The target is a winged helix-turn-helix transcriptional regulator from a Lentisphaerota bacterium, possibly only one domain of it, and the binder is a 94-residue minibinder.

Target sequence: MNKTTTTELEHTWQQVMRLADSFNKCGKSDLPSRIPLSQLRVVGVIYERHPHGVMLKEIASELNLTPGAISQTVDILVREKLVERTTSPADRRAILLRPTAMGLELKEQHIAEINNMMSKITQNIPAEDFAVFSKVLDTLQAEITELQRTKQMMDQ

Starting binder sequence: MIFFLYLGYLLLIGFKLLVARGSGGDTKEIMKKILRVLDSIIDIFEEDDDLSEEDEEILEELYEIKEEMEYYYYYYLFLYASEEYRRRVRRRRQ

A model of the two together, with the target as the first chain:
């Protein structure tokens, strides 16, 4: 069973590589101006919590970074008007970080650009094929869990 | 070892498709599972003390795939964070 499909597996993986290469070329030309990953990490945490504000120490803890590193990034985001500082209603000495109105508008623009590109890619993928892909992910998760277990046993 | 690179790209494609589908169901949980799988693949390479030059190049590509996944993960958080007002912000025109 597992050996008669070797050539088919090689062909399939070559197709995956061709698809990935095509996807990278398409993505490069259609991506909006990217903010740096360091800024995106902080923005992502803050925007996920909207409308609830986030303290600097909570962001640092979630990202496993120092408060100093996060503070510098927050200063940049405030200057660029993606994030604003406000005071906590529960404790006026606590500073909360929240999205700005301009940042929320930029978010809407980015969603529109992503939807335009991905709608062209996904419009011919029937729901049935997407469900199969989801089941493949379940299988991959199970196999990787087993690899992790086997690897841990070998390390002992 | 080239098999793990192909798997990395398949996982990245899946990650991007999850962003395109939006904040439904357990999208964030599935993204975290995919990242965990990729980390486990990378660990296999990193624990090998004697990687060939070819395998070192594969490892560098896996790091690039991981960085791209992290970008899309936090981009997803940015895009789909407020569920109360999240409506497909731009409704499709009929």
């Amino acid at each position: 069973m597992n050996k008669t499909t070797t050539t088919e597996l090689e062909h399939t993986w070559q197709q995956v590589m061709r698809l990935a290469d095509s996807f990278n070329k398409c993505g490069k030309s259609d991506l909006p101006s990217r903010i740096p990953l360091s800024q995106l990490r902080v923005v992502g945490v803050i925007y996920e919590r909207h409308p609830h504000g986030v303290m600097l120490k909570e962001i640092a803890s979630e990202l496993n970074l120092t408060p100093g590193a996060i503070s510098q990034t927050v200063d940049i985001l405030v200057r660029e008007k993606l994030v604003e500082r406000t005071t906590s209603p529960a404790d006026r000495r606590a500073i909360l970080l929240r999205p700005t109105a301009m940042g929320l508008e930029l978010k809407e623009q980015h969603i529109a650009e992503i939807n335009n590109m991905m709608s062209k890619i996904t419009q011919n993928i029937p729901a049935e094929d997407f469900a199969v892909f989801s089941k493949v992910l379940d299988t991959l998760q199970a196999e990787i869990t087993e690899l992790q277990r086997t690897k841990q046993m070998m390390d002992q | 070892m080239i098999f793990f690179l192909y798997l990395g790209y398949l996982l990245l494609i899946g990650f991007k498709l999850l962003v395109a589908r939006g904040s439904g169901g357990d999208t964030k949980e599935i993204m975290k599972k995919i990242l965990r799988v990729l980390d486990s693949i990378i660990d296999i390479f990193e624990e090998d003390d004697d990687l060939s030059e070819e395998d070192e190049e594969i490892l560098e590509e896996l790091y690039e795939i991981k960085e791209e996944m992290e970008y899309y993960y936090y981009y997803y958080l940015f895009l789909y964070a407020s569920e109360e007002y999240r409506r497909r912000v731009r409704r499709r025109r009929q």

Nothing here is measured: the structures are modelled, and every effect is read from how a structure prediction model rates the interface.

Say whether L79->R raises predicted binding. The starting design is the current lead, and its L79, on helix 3, packs against H110 and I111 of the target.

It doesn't; predicted binding is flat, and the current lead stays. R79 keeps I111 but loses H110, and the binder's Y75 loses its own packing and hydrogen bond with H110, while L17 gains I125. The likely reason is that arginine's long chain still covers I111, so small gains and losses roughly cancel.

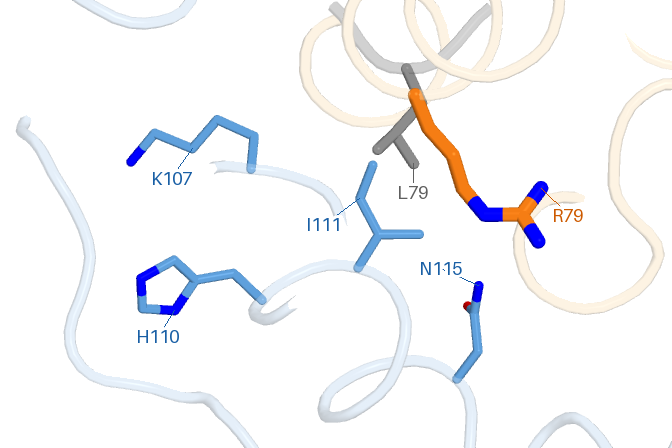
L79->R in close-up, with the old side chain gray, the new one orange, and target residues K107, H110, I111 and N115 blue. The close-ups each come from a single predicted structure, whose polar contacts are dashed; the text counts only contacts that most of the models share.

Quick question: does E47->D/E84->D make the binder bind the target better, as predicted? E47 sits on helix 2 and E84 on helix 4, and neither has a steady contact with the target.

No, predicted binding stays about the same, and the current lead is unchanged. The two aspartates find no steady contact either. Each replacement keeps the negative charge and only shortens the side chain, which probably leaves little to change.

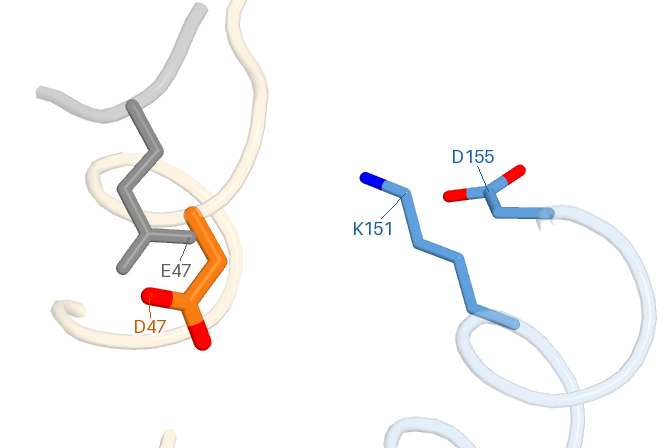
E47->D in close-up, with target residues K151 and D155.

Would V89->R be considered an affinity-maturing change in the predictions? V89 lies on helix 4, near the binder's C-terminal end, and makes no steady contact with the target.

No, predicted affinity stays flat, and the replacement is not carried forward. R89 is as detached from the target as V89 was. K33 on helix 2 picks up packing against the target's D138, but that comes with no predicted gain. A side chain that meets nothing probably has little to offer, whatever its charge.

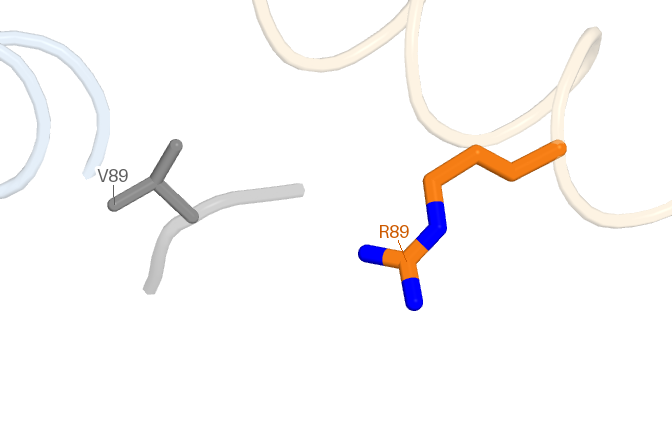
V89->R in close-up, with the old binder laid onto the new pose and no target residue close enough to be drawn.

Say whether L7->I/E47->N raises predicted binding. L7, on helix 1, packs against the target's L140; E47, on helix 2, has no steady contact.

It doesn't; predicted binding is flat, and the current lead stays. I7 turns from L140 to W13, and N47 still touches nothing steadily. One greasy contact replaces another, which is probably an even trade.

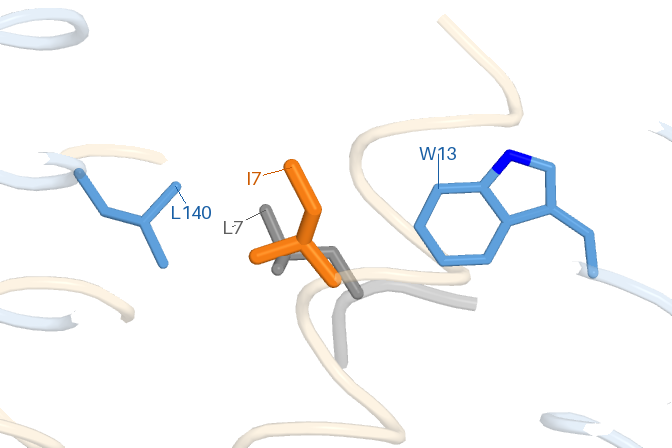
L7->I in close-up, with target residues W13 and L140.

Does F3->Y/V37->L make for a better binder, by prediction? F3, on helix 1, packs against the target's W13, and V37, on helix 2, packs against Q141.

No, predicted binding stays about the same, and neither replacement is kept. Y3 holds on to W13. L37 keeps Q141 and adds L140 and I144, and the binder's F4 also reaches I144. On the other side of the ledger, the binder's E83 now sits near the target's E108, and two negative charges that close may offset some of the new greasy packing.

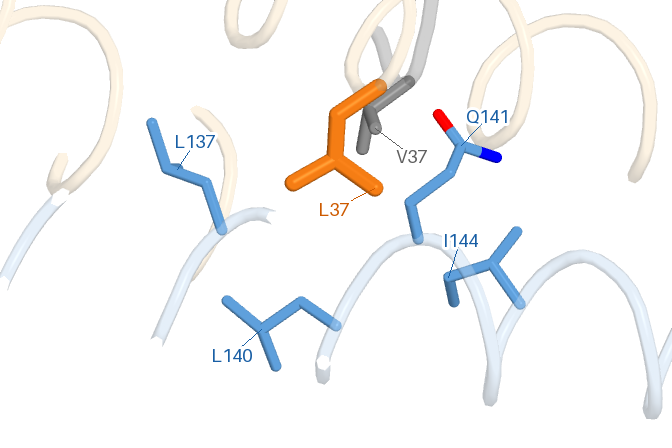
V37->L in close-up, with target residues L137, L140, Q141 and I144.

Would L77->W/E84->L count as affinity-maturing in the predictions? L77, on helix 3, packs against the target's G44 and E48, while E84, on helix 4, has no steady contact.

No, predicted affinity stays flat, and the current lead stays as it is. W77 does spread out, adding V45 and E62 and a hydrogen bond to E48, and F78 gains L40. L84 still touches nothing steadily. Meanwhile the binder's E70 loses its salt bridge with the target's R41, a loss that may cancel what the larger side chain gains.

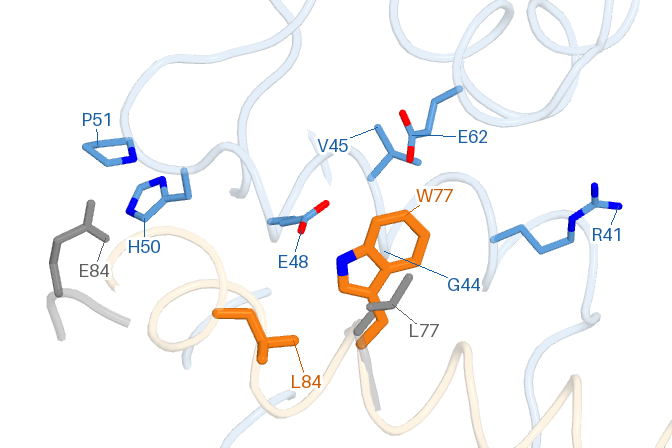
L77->W/E84->L in close-up, with target residues R41, G44, V45, E48, H50, P51 and E62.

Say whether Y75->R raises predicted binding. Y75, on helix 3, packs against the target's L40, H110 and I114 and hydrogen-bonds to H110.

It doesn't; predicted binding is flat, and tyrosine remains in the current lead. R75 forms a salt bridge with D30 and packs against L31 and L40, but H110 and I114 are given up, and L79 loses H110 too. The new charge pairing probably just pays for the contacts that go missing.

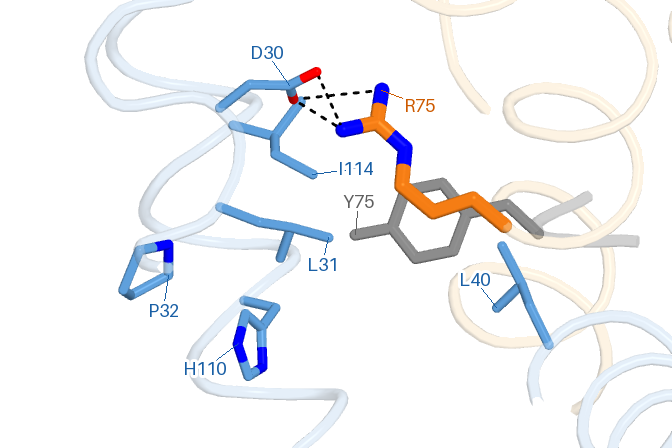
Y75->R in close-up, with target residues D30, L31, P32, L40, H110 and I114.

Quick question: does L79->Q improve predicted binding? This is the helix 3 leucine again, packed against H110 and I111.

No, it stays about the same, and the current lead keeps its leucine. Q79 holds I111 and drops H110, as R79 did. Elsewhere the binder's L17 gains T122 and I125, and E67 gains L37. With a charged and an uncharged polar side chain both coming out level, this spot probably has no strict need for a greasy one.

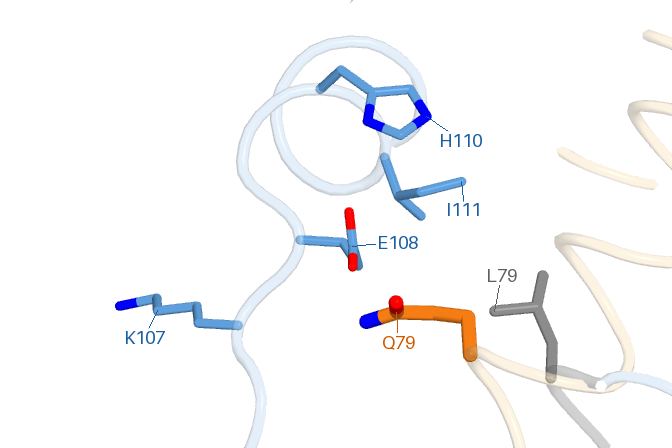
L79->Q in close-up, with target residues K107, E108, H110 and I111.

Would L10->H/E67->Q be considered an affinity-maturing change, as modelled? L10, on helix 1, packs against the target's W13 and V16; E67, on helix 3, only grazes L37.

No, predicted affinity stays flat, and neither replacement is carried forward. H10 keeps V16 but lets go of W13, and Q67 grazes L37 just as E67 did. The lost W13 contact might be expected to cost something, and the contacts don't show what makes up for it.

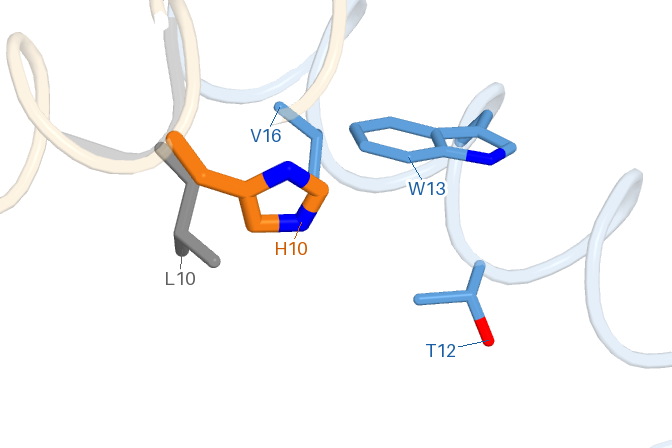
L10->H in close-up, with target residues T12, W13 and V16.

Say whether A20->Y raises predicted binding. A20 is a small residue on helix 1, packed against the target's M118.

It does, and this candidate becomes the current lead. Y20 keeps M118 and adds F23, and the binder's Y72 gains a hydrogen bond to D30. There are costs: L79 loses H110, and E83 comes near the like-charged E108. Since this is a single replacement, the predicted gain belongs to it, most likely because a large aromatic ring covers greasy surface that alanine is too small to reach.

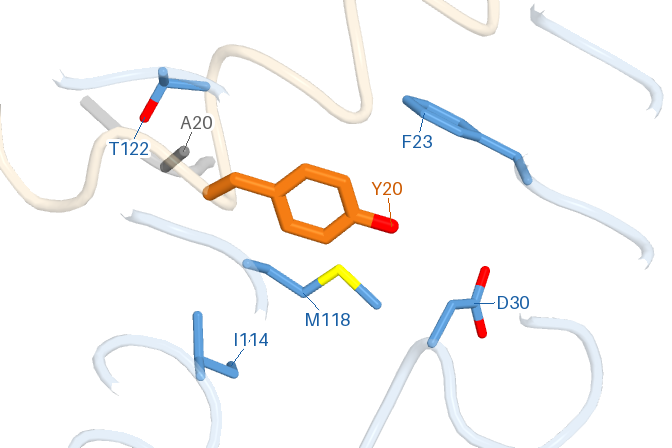
A20->Y in close-up, with target residues F23, D30, I114, M118 and T122.

Does V37->L/E84->D make the new lead bind better, by prediction? V37, on helix 2, packs against Q141, and E84, on helix 4, has no steady contact.

Yes, predicted binding goes up, and both replacements join the current lead. L37 keeps Q141 and adds L140 and I144, D84 grazes H50, and I13 gains F23. S40 loses I144, while E83 is no longer crowded against E108. Leucine's extra greasy reach is a plausible help, but the same L37 contacts appeared earlier without a gain, beside F3->Y and before Y20 was in place. The contacts therefore don't settle which replacement matters.

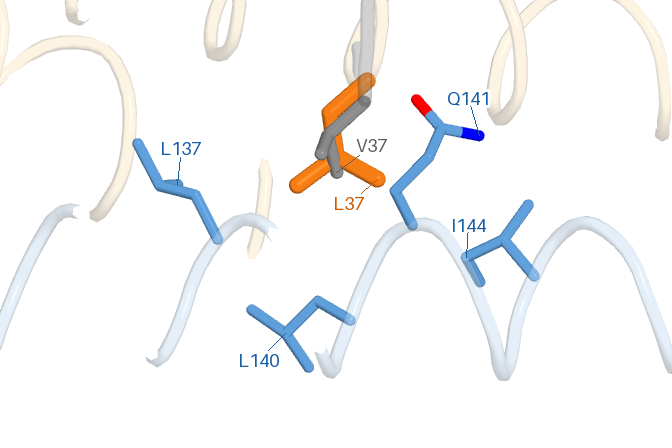
V37->L in close-up, with target residues L137, L140, Q141 and I144.

Would L7->I be considered an affinity-maturing change on this lead, as predicted? L7, on helix 1, now only grazes the target's L140.

No, predicted affinity stays flat, and L7 stays. I7 packs against W13 instead, as it did when paired with E47->N. Isoleucine and leucine are similar in size and greasiness, which probably explains why the swap counts for so little.

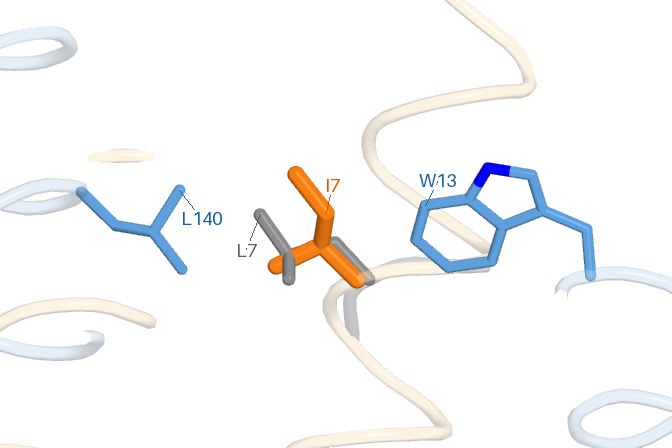
L7->I in close-up, with target residues W13 and L140.

Say whether L7->R raises predicted binding. The position is the same, with its slight touch on L140, but the replacement is long and positively charged.

It doesn't; predicted binding is flat, and the current lead is unchanged. R7 has no steady contact with the target. The binder's K16 loses F23, and L37 trades I144 for L137. Position 7 probably contributes little to begin with, so even a charge passes there without a predicted penalty.

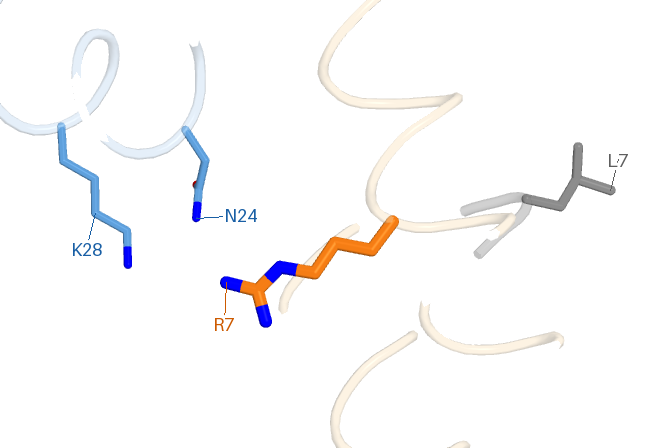
L7->R in close-up, with the old binder laid onto the new pose and target residues N24 and K28.

Does Y71->E improve predicted binding? Y71, on helix 3, packs against the target's L31, R34, L37 and L40, and its side chain hydrogen-bonds to the backbone of I35.

No, the candidate is predicted to bind worse, and tyrosine stays in the current lead. E71 keeps only L37 and L40. The binder's E68 loses its salt bridge with R34, Y20 its hydrogen bond to D30, and I13 its packing on F23; a new K16 hydrogen bond to N24 and E70 packing on L37 don't make up for it. The likely reason is that a charged acid suits a leucine-rich patch poorly.

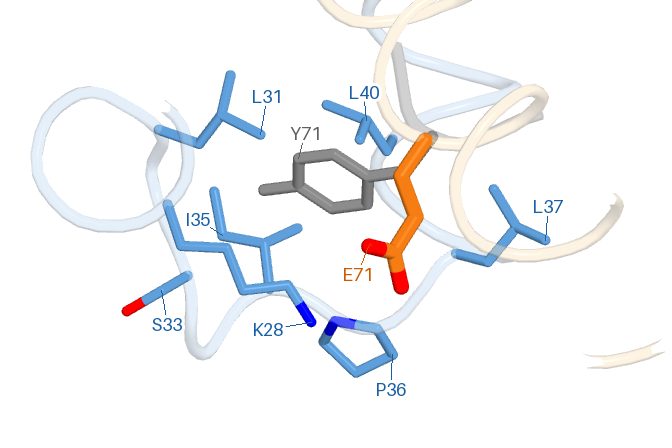
Y71->E in close-up, with target residues K28, L31, S33, I35, P36, L37 and L40.

Would V19->F/S40->T count as affinity-maturing in the predictions? V19, on helix 1, has no steady contact, while S40, on helix 2, hydrogen-bonds to Q141 and, through its backbone, to Q148.

Yes, it is predicted to mature affinity, and both replacements enter the current lead. F19 packs against L31 and I114. T40 keeps the Q141 hydrogen bond and adds packing on I144, though its backbone bond to Q148 goes. The binder's L17 gains F23, I44 gains K151, and E47 hydrogen-bonds to Q148. Both replacements add greasy surface, which probably helps, but the pair is never split, so neither can claim the gain.

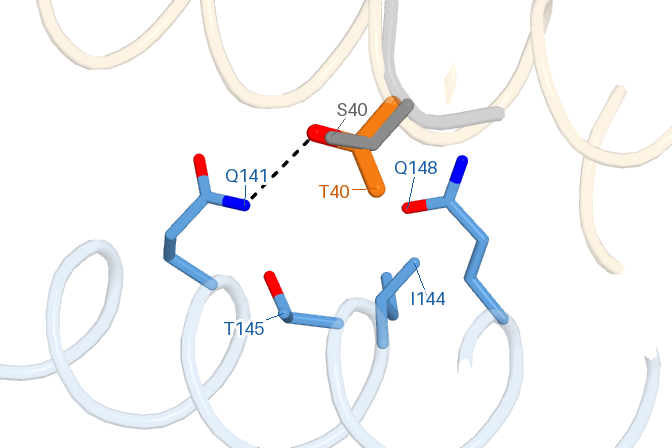
S40->T in close-up, with target residues Q141, I144, T145 and Q148.

Say whether D48->V/Y74->K raises predicted binding. D48, in the loop after helix 2, packs against K151 and forms a salt bridge with it; Y74, on helix 3, packs against L40, R41 and L63.

It doesn't; it lowers it by a wide margin, and the current lead stays. V48 only grazes K151, and K74 loses L63. The E70 salt bridge with R41 disappears, as do I44's contact with K151 and L77's with G44. Removing a negative charge beside K151 and placing a positive one beside R41 are both likely costs, though their shares can't be separated.

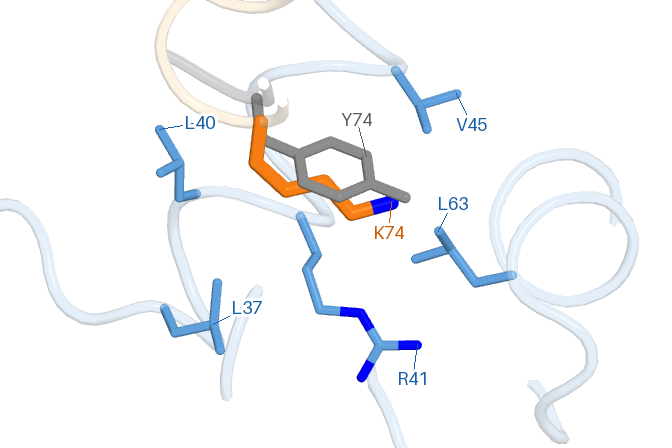
Y74->K in close-up, with target residues L37, L40, R41, V45 and L63.

Does Y75->A make the binder bind better, as predicted? In this lead, Y75 on helix 3 packs against L31, L40 and H110 and hydrogen-bonds to H110.

Yes, predicted binding goes up, and alanine enters the current lead. That is surprising from the contacts alone: A75 touches only P32, and the hydrogen bond is gone, while the binder's Y20 gains T122. Perhaps a bulky side chain is a poor fit here, but the contacts don't prove it.

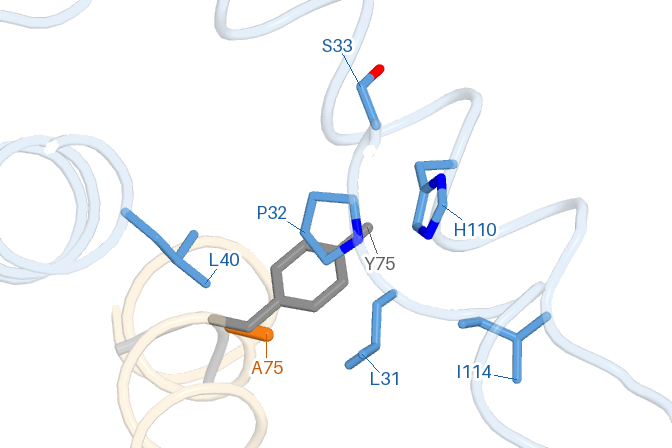
Y75->A in close-up, with target residues L31, P32, S33, L40, H110 and I114.

Would L10->F be considered an affinity-maturing change, by prediction? L10, on helix 1, packs against W13 and V16.

No, predicted affinity stays flat, and L10 stays. F10 keeps both contacts and adds F133, and I13 gains V16. Leucine probably already fills this spot well enough for the extra aromatic surface to add little.

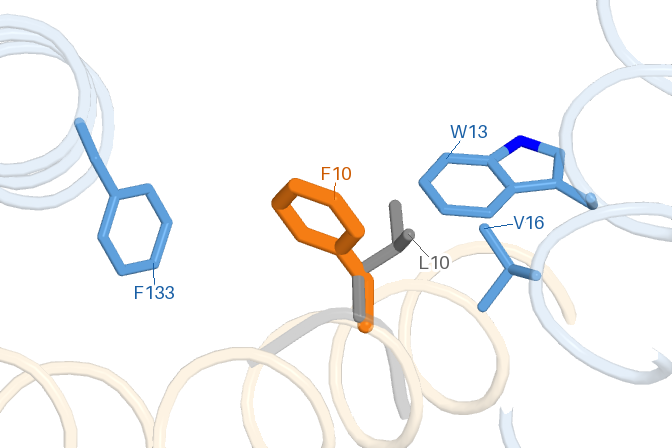
L10->F in close-up, with target residues W13, V16 and F133.

The best design overall is therefore the lead that gained Y75->A. It also carries A20->Y, V37->L, E84->D, V19->F and S40->T, and it is predicted to bind far better than the starting design.

Final binder sequence: MIFFLYLGYLLLIGFKLLFYRGSGGDTKEIMKKILRLLDTIIDIFEEDDDLSEEDEEILEELYEIKEEMEYYYYAYLFLYASEDYRRRVRRRRQ

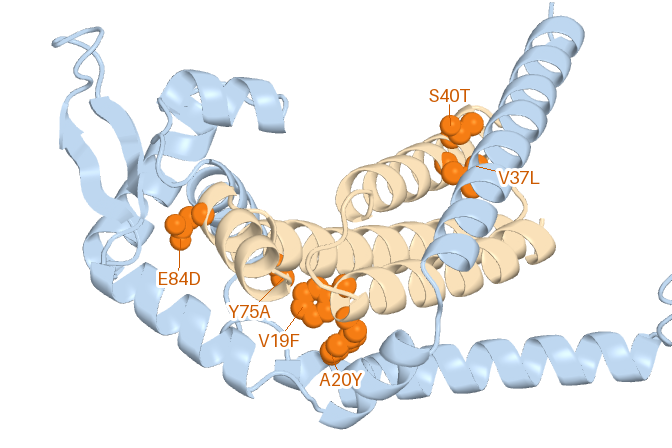
The whole final complex, with the target pale blue, the binder pale orange, and the side chains that differ from the start shown as orange spheres.

What does this target want from a binder? The predictions favor a greasy, partly aromatic helix 1, where Y6, Y9, L10 and I13 lie along W13, V16, M17 and A20. Position 20 favors a large aromatic: Y20 reaches M118 and T122 and hydrogen-bonds to D30. On helix 2, I34 and L37 meet L137, L140 and I144. Leucine at 37 and threonine at 40 look favorable, but each arrives with a partner, so their own worth stays open; F19 has no listed contact in the final model.

On helix 3, Y71 is worth keeping against L31, L37 and L40, and an acid there is best avoided. Y74 packs beside R41 and L63, while D48 pairs with K151; replacing both with lysine and valine is predicted to be very costly, with the blame unassigned. Charges work best opposite their partners: K28 with E48, K33 with D138, E70 with R41, and R88 with E108. At position 75, small alanine is favored over tyrosine, while arginine was no better than tyrosine in an earlier lead.

Other positions are forgiving. Positions 7 and 79 accept greasy or polar side chains with little predicted change, position 10 tolerates phenylalanine, and V89 faces no target residue. More contacts alone don't guarantee a better prediction, so a new side chain should suit its neighbors without costing contacts elsewhere.